# Side-chain changes in a minibinder against a methyltransferase

The target is a methyltransferase type 11 domain-containing protein.

Target sequence: MKILDACCGSKMFWYDKHEPHTTYIDNRSEVGQFKDRDYIRNVVVAPDIIGDFRKLPFDDNEFDLVIFDPPHLINAGDKSWLKIKYGRLPKNDWPSYISDGFSECMRVLKPTGTLLFKWSSDQISFSDVFKAIGQKPILGDRRGRTRWSVFIKEIKSD

Starting binder sequence: MKVEMVELPANRVVKVIVYKKDGKKRSDLIIIRYDSGLAVKMFQDDDGKILLRLMTEEEIKETEKIIEEERRKQ

Co-folded model of the target and the binder:
């Protein structure tokens, strides 16, 4: 079983941050402290691979599970804690940025594999992000601002 | 305790909704199963945080029993 976390960040949603079947990728590597007003915040972004989810360094049909938790903010200051924690999308190009990432995640996903998509509707609605993706999820939560959505590639294995 | 189950074609993804005795929803659990016999669960902790982890062999066995029981009700 092979799992890809295509935009891992600080691995906030992993119960065990050392899951042995998972490859962690992110476009940054950051370890240190960051001052947020009166607070000192620790940052740990330590992927296995530094890479861009729009061009994943893997073969077609490699993973059983792909997790796609991309940045969901277009408005966040360059040095803000929000940008540090979640990253930022290009304001004018975010639809193609997301759709290219989704397509790459689907490319590396096995025909029988599952894609988990995480999104928060704080700035960009679920309707708009699914429109950019060009597909609807087959399963997911219908409530809340942060939701996981399930996509499949094929019902039958090749 | 009452359980509702949603299965997708090929039985790869299962959503399980567990209810309290008073009928109120207790938790959502999404289980993703693989041909290897391994499974991943997605669940919500007490703080409302959505988490992922690999299921233990015991959890997989218990979950398969629940799935078989729910299938028999159909």
């Amino acid at each position: 079983m092979k799992i890809l976390d295509a935009c891992c960040g600080s691995k906030m949603f992993w119960y065990d941050k050392h899951e042995p079947h998972t490859t962690y990728i992110d476009n940054r590597s950051e370890v240190g402290q960051f001052k947020d007003r009166d607070y000192i915040r620790n940052v740990v972004v330590a992927p296995d691979i530094i890479g861009d989810f729009r061009k994943l360094p893997f073969d077609d049909n490699e993973f059983d599970l792909v997790i796609f938790d991309p940045p969901h903010l277009i408005n966040a200051g360059d040095k803000s804690w929000l940008k540090i924690k979640y990253g930022r999308l290009p304001k004018n190009d975010w639809p193609s940025y997301i759709s290219d990432g989704f397509s790459e995640c689907m490319r590396v996903l096995k025909p029988t594999g599952t894609l988990l998509f995480k999104w928060s509707s704080d700035q960009i609605s679920f309707s708009d992000v699914f429109k950019a993706i060009g597909q609807k999820p087959i399963l997911g939560d219908r409530r809340g601002r942060t939701r996981w959505s399930v996509f499949i590639k094929e019902i039958k294995s090749d | 305790m009452k359980v509702e189950m949603v299965e997708l074609p090929a039985n790869r993804v299962v959503k399980v909704i567990v209810y309290k005795k008073d009928g109120k929803k207790r938790s959502d659990l999404i289980i993703i199963r693989y041909d290897s016999g391994l499974a991943v669960k997605m669940f919500q902790d007490d703080d409302g945080k959505i988490l992922l982890r690999l299921m233990t062999e015991e959890e997989i066995k218990e979950t398969e029993k629940i799935i078989e029981e729910e299938r028999r009700k159909q």

All structures and binding outcomes described here were computed, not measured.

## Candidate 1

Binder Pro9 was changed to Phe, Lys15 to Asn and Leu52 to Tyr. Pro9 had no lasting contact, and Lys15 rested on target Leu139. Leu52 lay against target Phe13, Trp14 and Ile67, with backbone hydrogen bonds to Phe13 and Tyr15.

By the model, this candidate was far less likely to bind, and the starting design remained the parent. No reliable bound arrangement emerged. Crowding by the larger Tyr52 was one possible cause, though the three changes could not be separated.

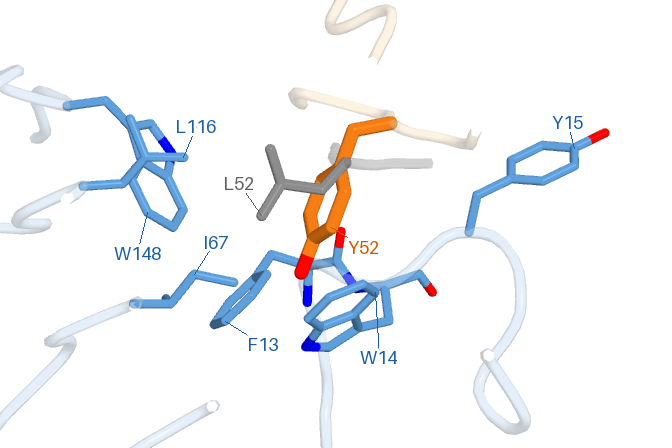
Leu52 to Tyr laid onto the parent's pose, with the old side chain gray, the new one orange and target residues including Phe13, Trp14 and Ile67 blue. Only one of the repeated predictions is pictured each time, with dashes for its possible hydrogen bonds; only those that persist from model to model count as bonds in the text.

## Candidate 2

Binder Met42, which lay against target Trp148 from strand 4, was changed to Leu.

The modelled interaction got stronger, and this became the parent. Leu42 kept that contact, while binder Leu51 reached target Tyr15 and binder Leu54 reached target Glu19. Leucine is less flexible than methionine and may have settled against the ring at less cost.

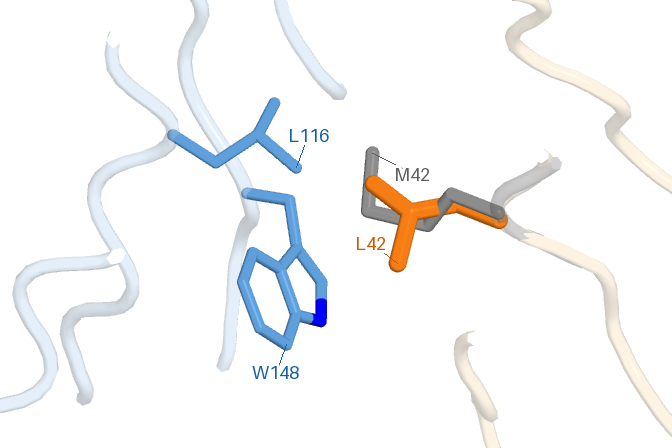
Met42 to Leu, beside target Leu116 and Trp148.

## Candidate 3

In strand 5, binder Ile50, another neighbor of target Trp148, was changed to Asp.

The change was predicted to be advantageous and was kept. Asp50 stayed against Trp148 and added a hydrogen bond to it. Although largely hydrophobic, tryptophan has a ring NH that can donate to a carboxylate, a likely source of the gain.

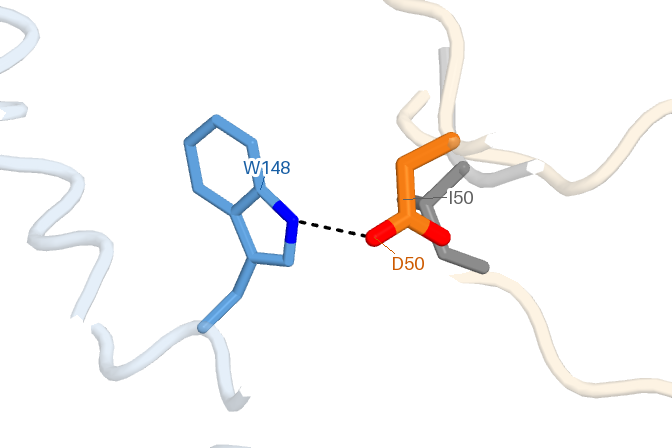
Ile50 to Asp, next to target Trp148.

## Candidate 4

Binder Glu4 was changed to Gln and Val40 to Leu. Glu4 had grazed target Leu139, and Val40 had sat against target Leu65.

The candidate was expected to be a weaker binder and was set aside. Gln4 had no regular partner, Leu40 met target Met1 and Ile3 in place of Leu65, and binder Leu54 lost target Glu19. The longer leucine may have fitted poorly, but its effect was not isolated.

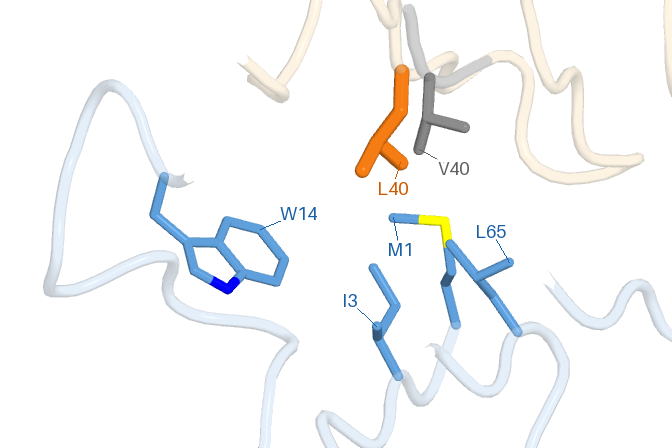
Val40 to Leu, among target Met1, Ile3, Trp14 and Leu65.

## Candidate 5

Binder Tyr34, a loop residue touching target Met1 and Asp64, was changed to Lys.

This candidate was more likely to bind, by the model, and replaced the parent. Lys34 made no persistent contact, but binder Asn11 gained target Thr114 and binder Arg33 gained target Met1. Removing the ring may have let these residues settle, and a positive charge may have suited the region around Asp64.

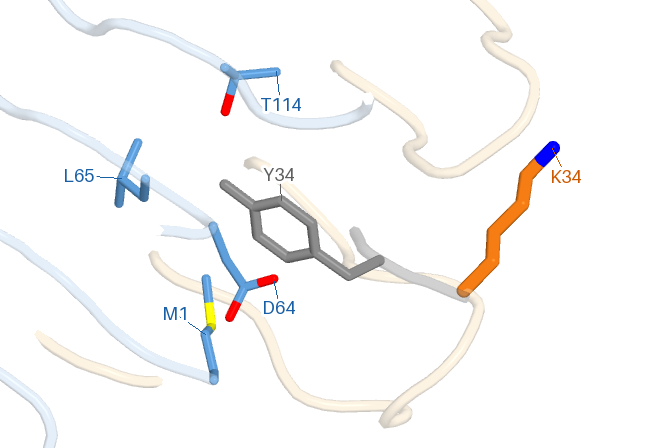
Tyr34 to Lys, with target Met1, Asp64, Leu65 and Thr114.

## Candidate 6

Binder Leu52 was changed to Tyr, this time alone. The leucine had nestled against target Phe13, Trp14 and Ile67 while its backbone paired with Phe13 and Tyr15.

The change was predicted to be severely damaging and was dropped. The binder could no longer be placed with confidence. This hydrophobic site probably lacked room for a ring with a polar hydroxyl, which could also account for candidate 1.

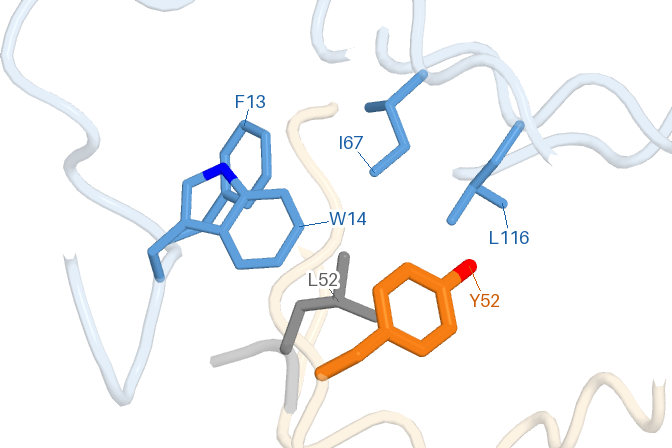
Leu52 to Tyr laid onto the parent's pose, near target Phe13, Trp14, Ile67 and Leu116.

## Candidate 7

Binder Arg53, which leaned on target Tyr15 from strand 5, was changed to Phe.

The modelled interaction stayed about the same, so the parent was retained. Phe53 also met Tyr15, while binder Phe43 lost that contact and binder Leu51 lost target Phe13. Apparently either an arginine or an aromatic ring could cover the tyrosine.

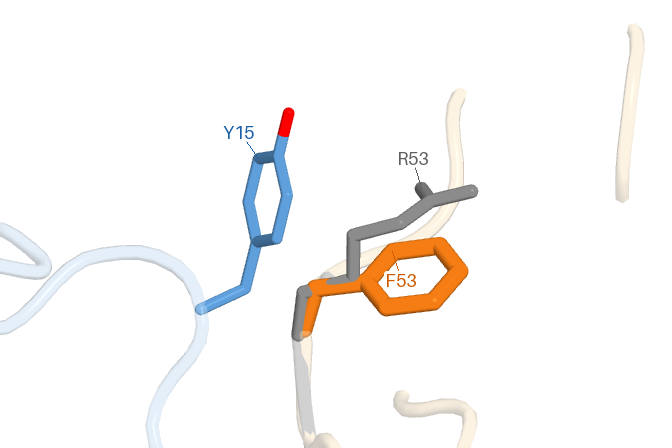
Arg53 to Phe, beside target Tyr15.

## Candidate 8

Binder Leu51, in contact with target Phe13 and Tyr15, was changed to Ser.

The change was predicted to be tolerated but was not adopted. Ser51 only brushed those rings, and binder Ile31 gained target Thr114. The packing of Leu51 therefore seemed to contribute little, despite its place beside the sensitive Leu52.

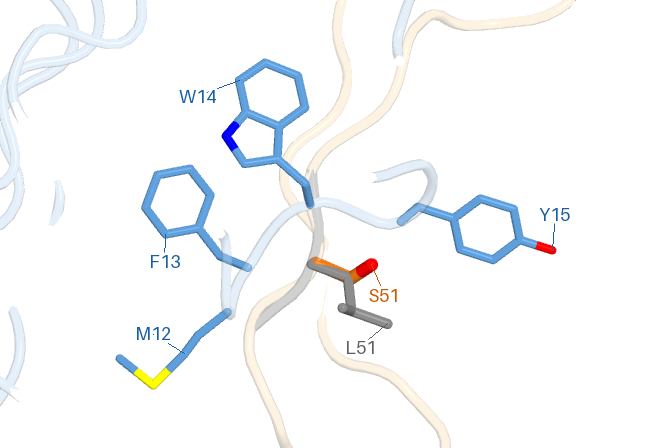
Leu51 to Ser, along target Met12, Phe13, Trp14 and Tyr15.

## Candidate 9

Binder Gln44 was changed to Leu and Leu54 to Pro. Gln44 had touched target Arg143, and Leu54 had touched target Glu19 and His21.

By the model, binding was about as likely as before, and the parent stood. Leu44 kept Arg143, whereas Pro54 held only Glu19. Proline often disrupts strands, so this part of strand 5 appeared forgiving.

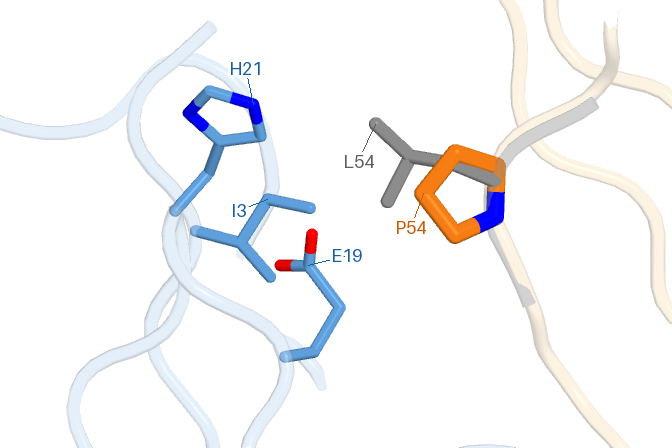
Leu54 to Pro, near target Ile3, Glu19 and His21.

## Candidate 10

Binder Val18 and Phe43 were both changed to Tyr. Val18 had no stable target contact. Phe43 lay against target Tyr15 and hydrogen bonded through its backbone to target Arg143.

Expected to be a stronger binder, this candidate became the parent. Tyr18 still found no partner, Tyr43 kept only the backbone bond, and binder Leu51 lost target Phe13. The contacts did not explain the gain.

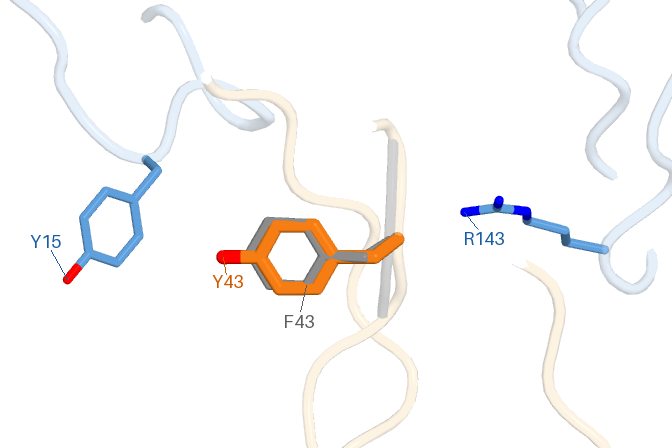
Phe43 to Tyr, with target Tyr15 and Arg143.

## Candidate 11

Binder Ala10 was changed to Gln, Leu38 to Phe and Ala39 to Ile. Ala10 had rested on target Thr112 from a loop. In strand 4, Leu38 had contacted target Met1, which Ala39 only skimmed.

The modelled interaction got much weaker, and the changes were discarded. Gln10 hardly reached Thr112, Phe38 spread across target Met1, Ile3 and Leu65, and Ile39 had no lasting contact. Binder Arg12 took over from Asn11 in bonding to the target Thr112 backbone, and binder Val6 lost target Ile138. The added bulk may have shifted the sheet, though no single change could be blamed.

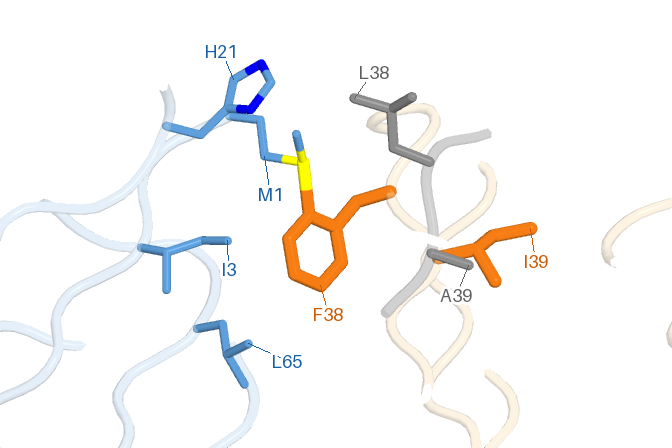
Leu38 to Phe and Ala39 to Ile, near target Met1, Ile3, His21 and Leu65.

## Candidate 12

Binder Tyr18 was changed to Lys, Arg33 to Asn and Leu51 to Ile. Tyr18 had no regular partner, and Leu51 touched target Tyr15. Arg33 contacted target Met1, formed a salt bridge with Asp64 and bonded to the Thr112 backbone.

The set was predicted to be tolerated, leaving the parent in place. Lys18 remained unengaged, Ile51 kept Tyr15, and Asn33 retained only the Thr112 bond. The salt bridge seemed dispensable, perhaps offset by new contacts such as binder Ser36 with target Asp64.

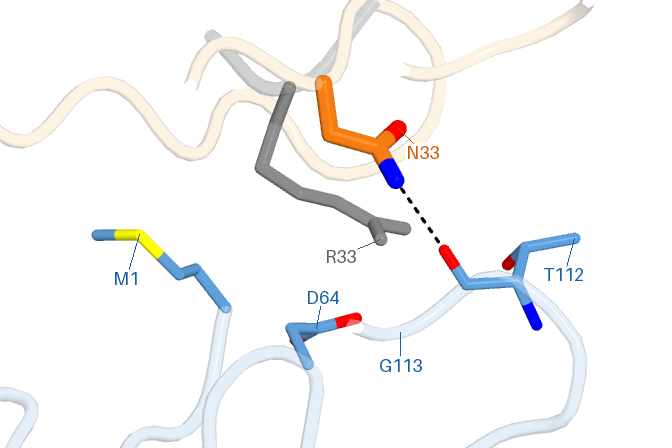
Arg33 to Asn, with target Met1, Asp64, Thr112 and Gly113.

## Candidate 13

Binder Glu4, in glancing contact with target Leu139 from strand 1, was changed to Ile.

The candidate was expected to bind about as well as the parent and was not kept. Ile4 touched Leu139 just as lightly, probably too lightly for its hydrophobicity to matter.

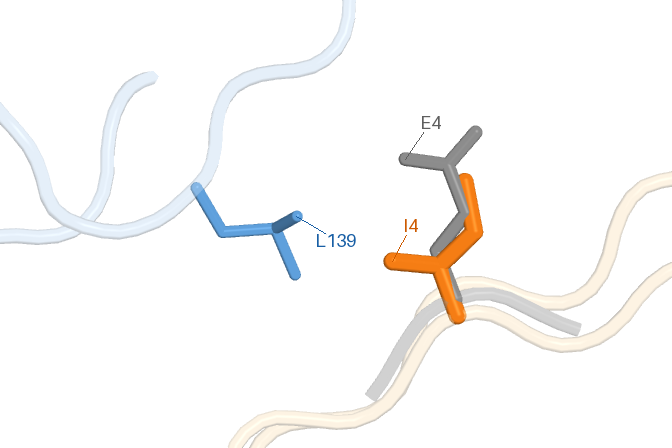
Glu4 to Ile, near target Leu139.

## Candidate 14

Binder Glu4 was changed to Lys, Leu42 to Tyr and Gln44 to Gly. Glu4 had grazed target Leu139, and Gln44 had touched target Arg143. Leu42 had lain against target Arg143 and Trp148, its backbone bonded to the arginine.

By the model, binding became far less likely, and the parent was retained. No dependable placement was found. Tyr42 may have crowded Trp148, or the flexible Gly44 may have loosened strand 4, and a role for Lys4 could not be excluded.

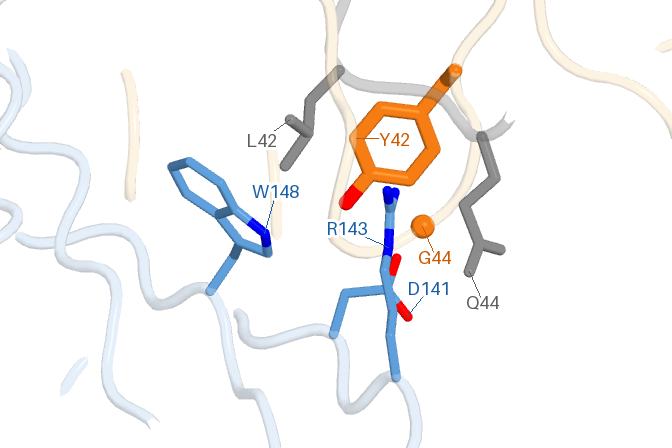
Leu42 to Tyr and Gln44 to Gly laid onto the parent's pose, by target Asp141, Arg143 and Trp148.

## Candidate 15

Binder Lys34, which had no persistent target contact, was changed back to Tyr.

The reversal was predicted to be damaging, so lysine stayed. Tyr34 found no partner either. Binder Lys15 gained target Leu139, but binder Asn11, Ile31 and Tyr43 lost their links to target Thr114, Val150 and Arg143, respectively. As in candidate 5, this loop position seemed to act indirectly.

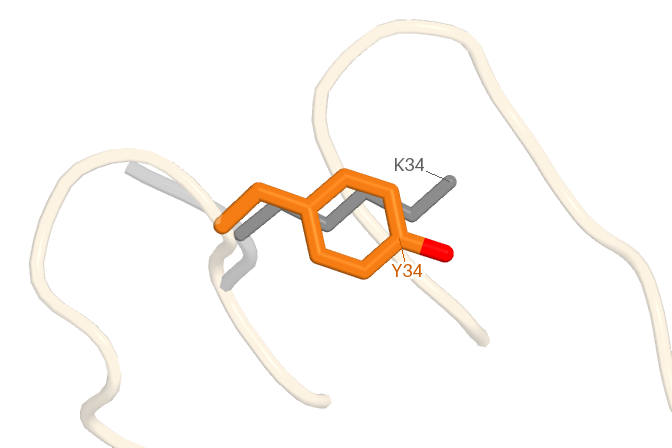
Lys34 to Tyr, with no target residue near enough to be drawn.

## Candidate 16

Binder Ala10 was changed to Gln and Asp50 to Trp. Ala10 had touched target Thr112, while Asp50 had a salt bridge with target Arg143 and a hydrogen bond to Trp148.

The modelled interaction was essentially unchanged, and neither change was kept. Gln10 stayed on Thr112, and Trp50 covered target Asp141, Arg142, Arg143, Thr146 and Trp148. That broad packing, with a new salt bridge from binder Lys15 to target Asp141, may have balanced the lost polar bonds.

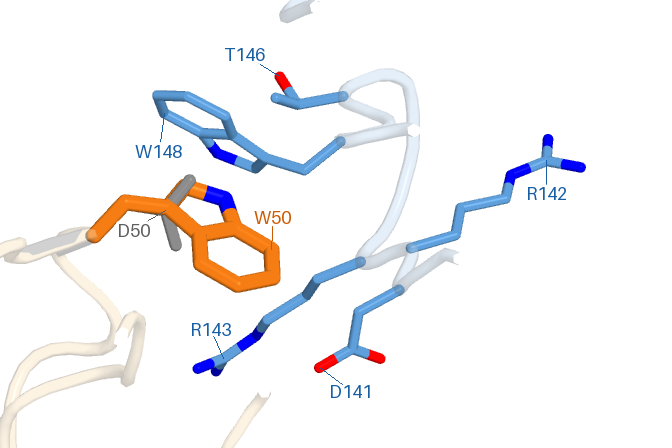
Asp50 to Trp, among target Asp141, Arg142, Arg143, Thr146 and Trp148.

## Candidate 17

Binder Leu42 was changed to His, Gln44 to Tyr and Leu54 to Pro. Leu42 had contacted target Arg143 and Trp148, Gln44 target Arg143, and Leu54 target Met1 and Glu19.

This candidate was expected to be a weaker binder and was dropped. His42 hydrogen bonded to Trp148 but lost Arg143, to which binder Ser27 also lost its backbone bond. Tyr44 kept Arg143, and Pro54 kept Glu19. Since Pro54 had been tolerated in candidate 9, the polar ring at position 42 was a plausible but unproven cause.

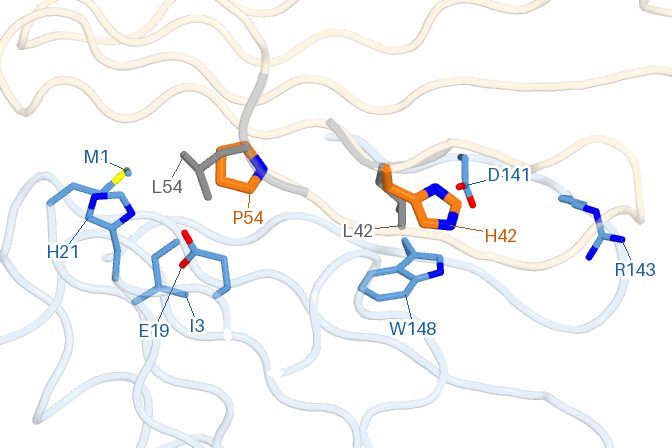
Leu42 to His and Leu54 to Pro, with target residues including Glu19, Arg143 and Trp148.

## Candidate 18

Binder Leu54, lying against target Met1 and Glu19, was changed to Phe.

The change was predicted to be tolerated, and the parent stood. Phe54 additionally reached target Ile3 and His21, but binder Ile31, Val40 and Leu52 lost target Val150, Leu65 and Ile67, respectively. Gains and losses may have cancelled.

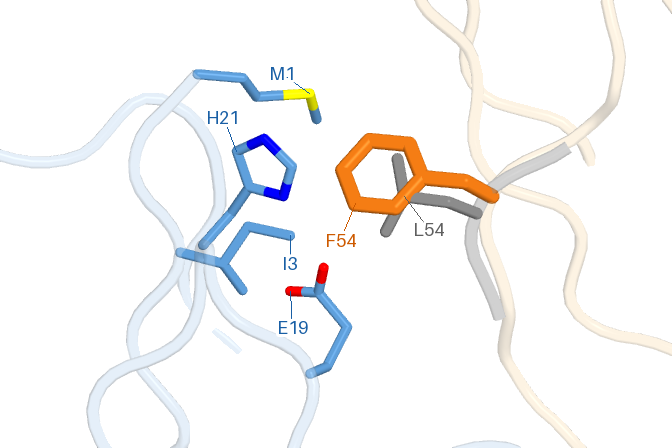
Leu54 to Phe, beside target Met1, Ile3, Glu19 and His21.

## Candidate 19

Binder Glu4 was changed to Ile, Lys15 to Leu and Leu54 to Phe. Glu4 had skimmed target Leu139, Lys15 had touched target Asp141 and bonded to the Gly140 backbone, and Leu54 had met target Met1 and Glu19.

The modelled interaction got stronger, and all three changes were kept. Ile4 and Leu15 only brushed Leu139, while Phe54 spanned target Met1, Ile3, Glu19 and His21. Binder Leu8 replaced Val6 on target Ile138, and binder Arg12 replaced Asn11 at target Thr112. Ile4 and Phe54 had each been neutral alone, suggesting that the gain came from Leu15 or from the combination.

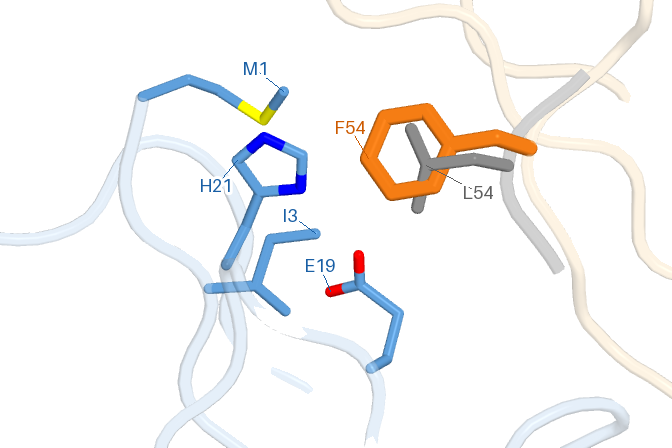
Leu54 to Phe, with target Met1, Ile3, Glu19 and His21.

## What the predictions favor

Candidate 19 was the best design and, by the model, far more likely to bind than the start. It carried Glu4 to Ile, Lys15 to Leu, Val18 to Tyr, Tyr34 to Lys, Met42 to Leu, Phe43 to Tyr, Ile50 to Asp and Leu54 to Phe.

Final binder sequence: MKVIMVELPANRVVLVIYYKKDGKKRSDLIIIRKDSGLAVKLYQDDDGKDLLRFMTEEEIKETEKIIEEERRKQ

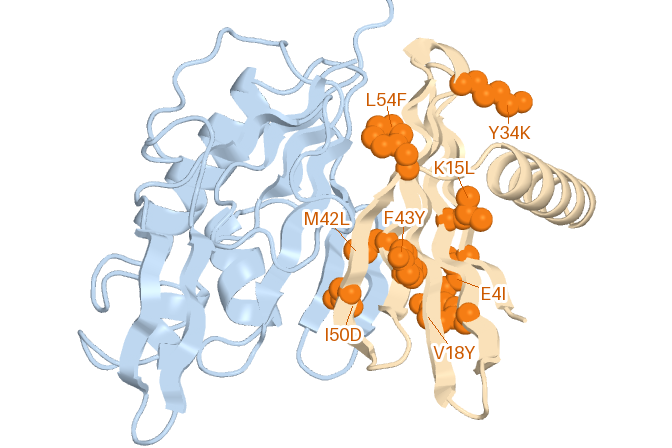
The final complex, with the target pale blue, the binder pale orange and side chains that differ from the start as orange spheres.

The predictions favored leucine at two central binder positions: 52, against target Phe13 and Trp14 where the backbones paired, and 42, against target Arg143 and Trp148. At binder position 50 they preferred aspartate, which bonded to both Arg143 and Trp148, over isoleucine, although tryptophan was tolerated in one combination. In the binder loop, lysine was favored over tyrosine at 34.

Binder positions 33, 51, 53 and 54 accepted varied side chains, and extra contacts alone did not ensure a predicted gain. The clearest thing to avoid was tyrosine at binder position 52. Rings at 42, glycine at 44 and added bulk at 38 to 40 were also disfavored, though only ever seen alongside other changes.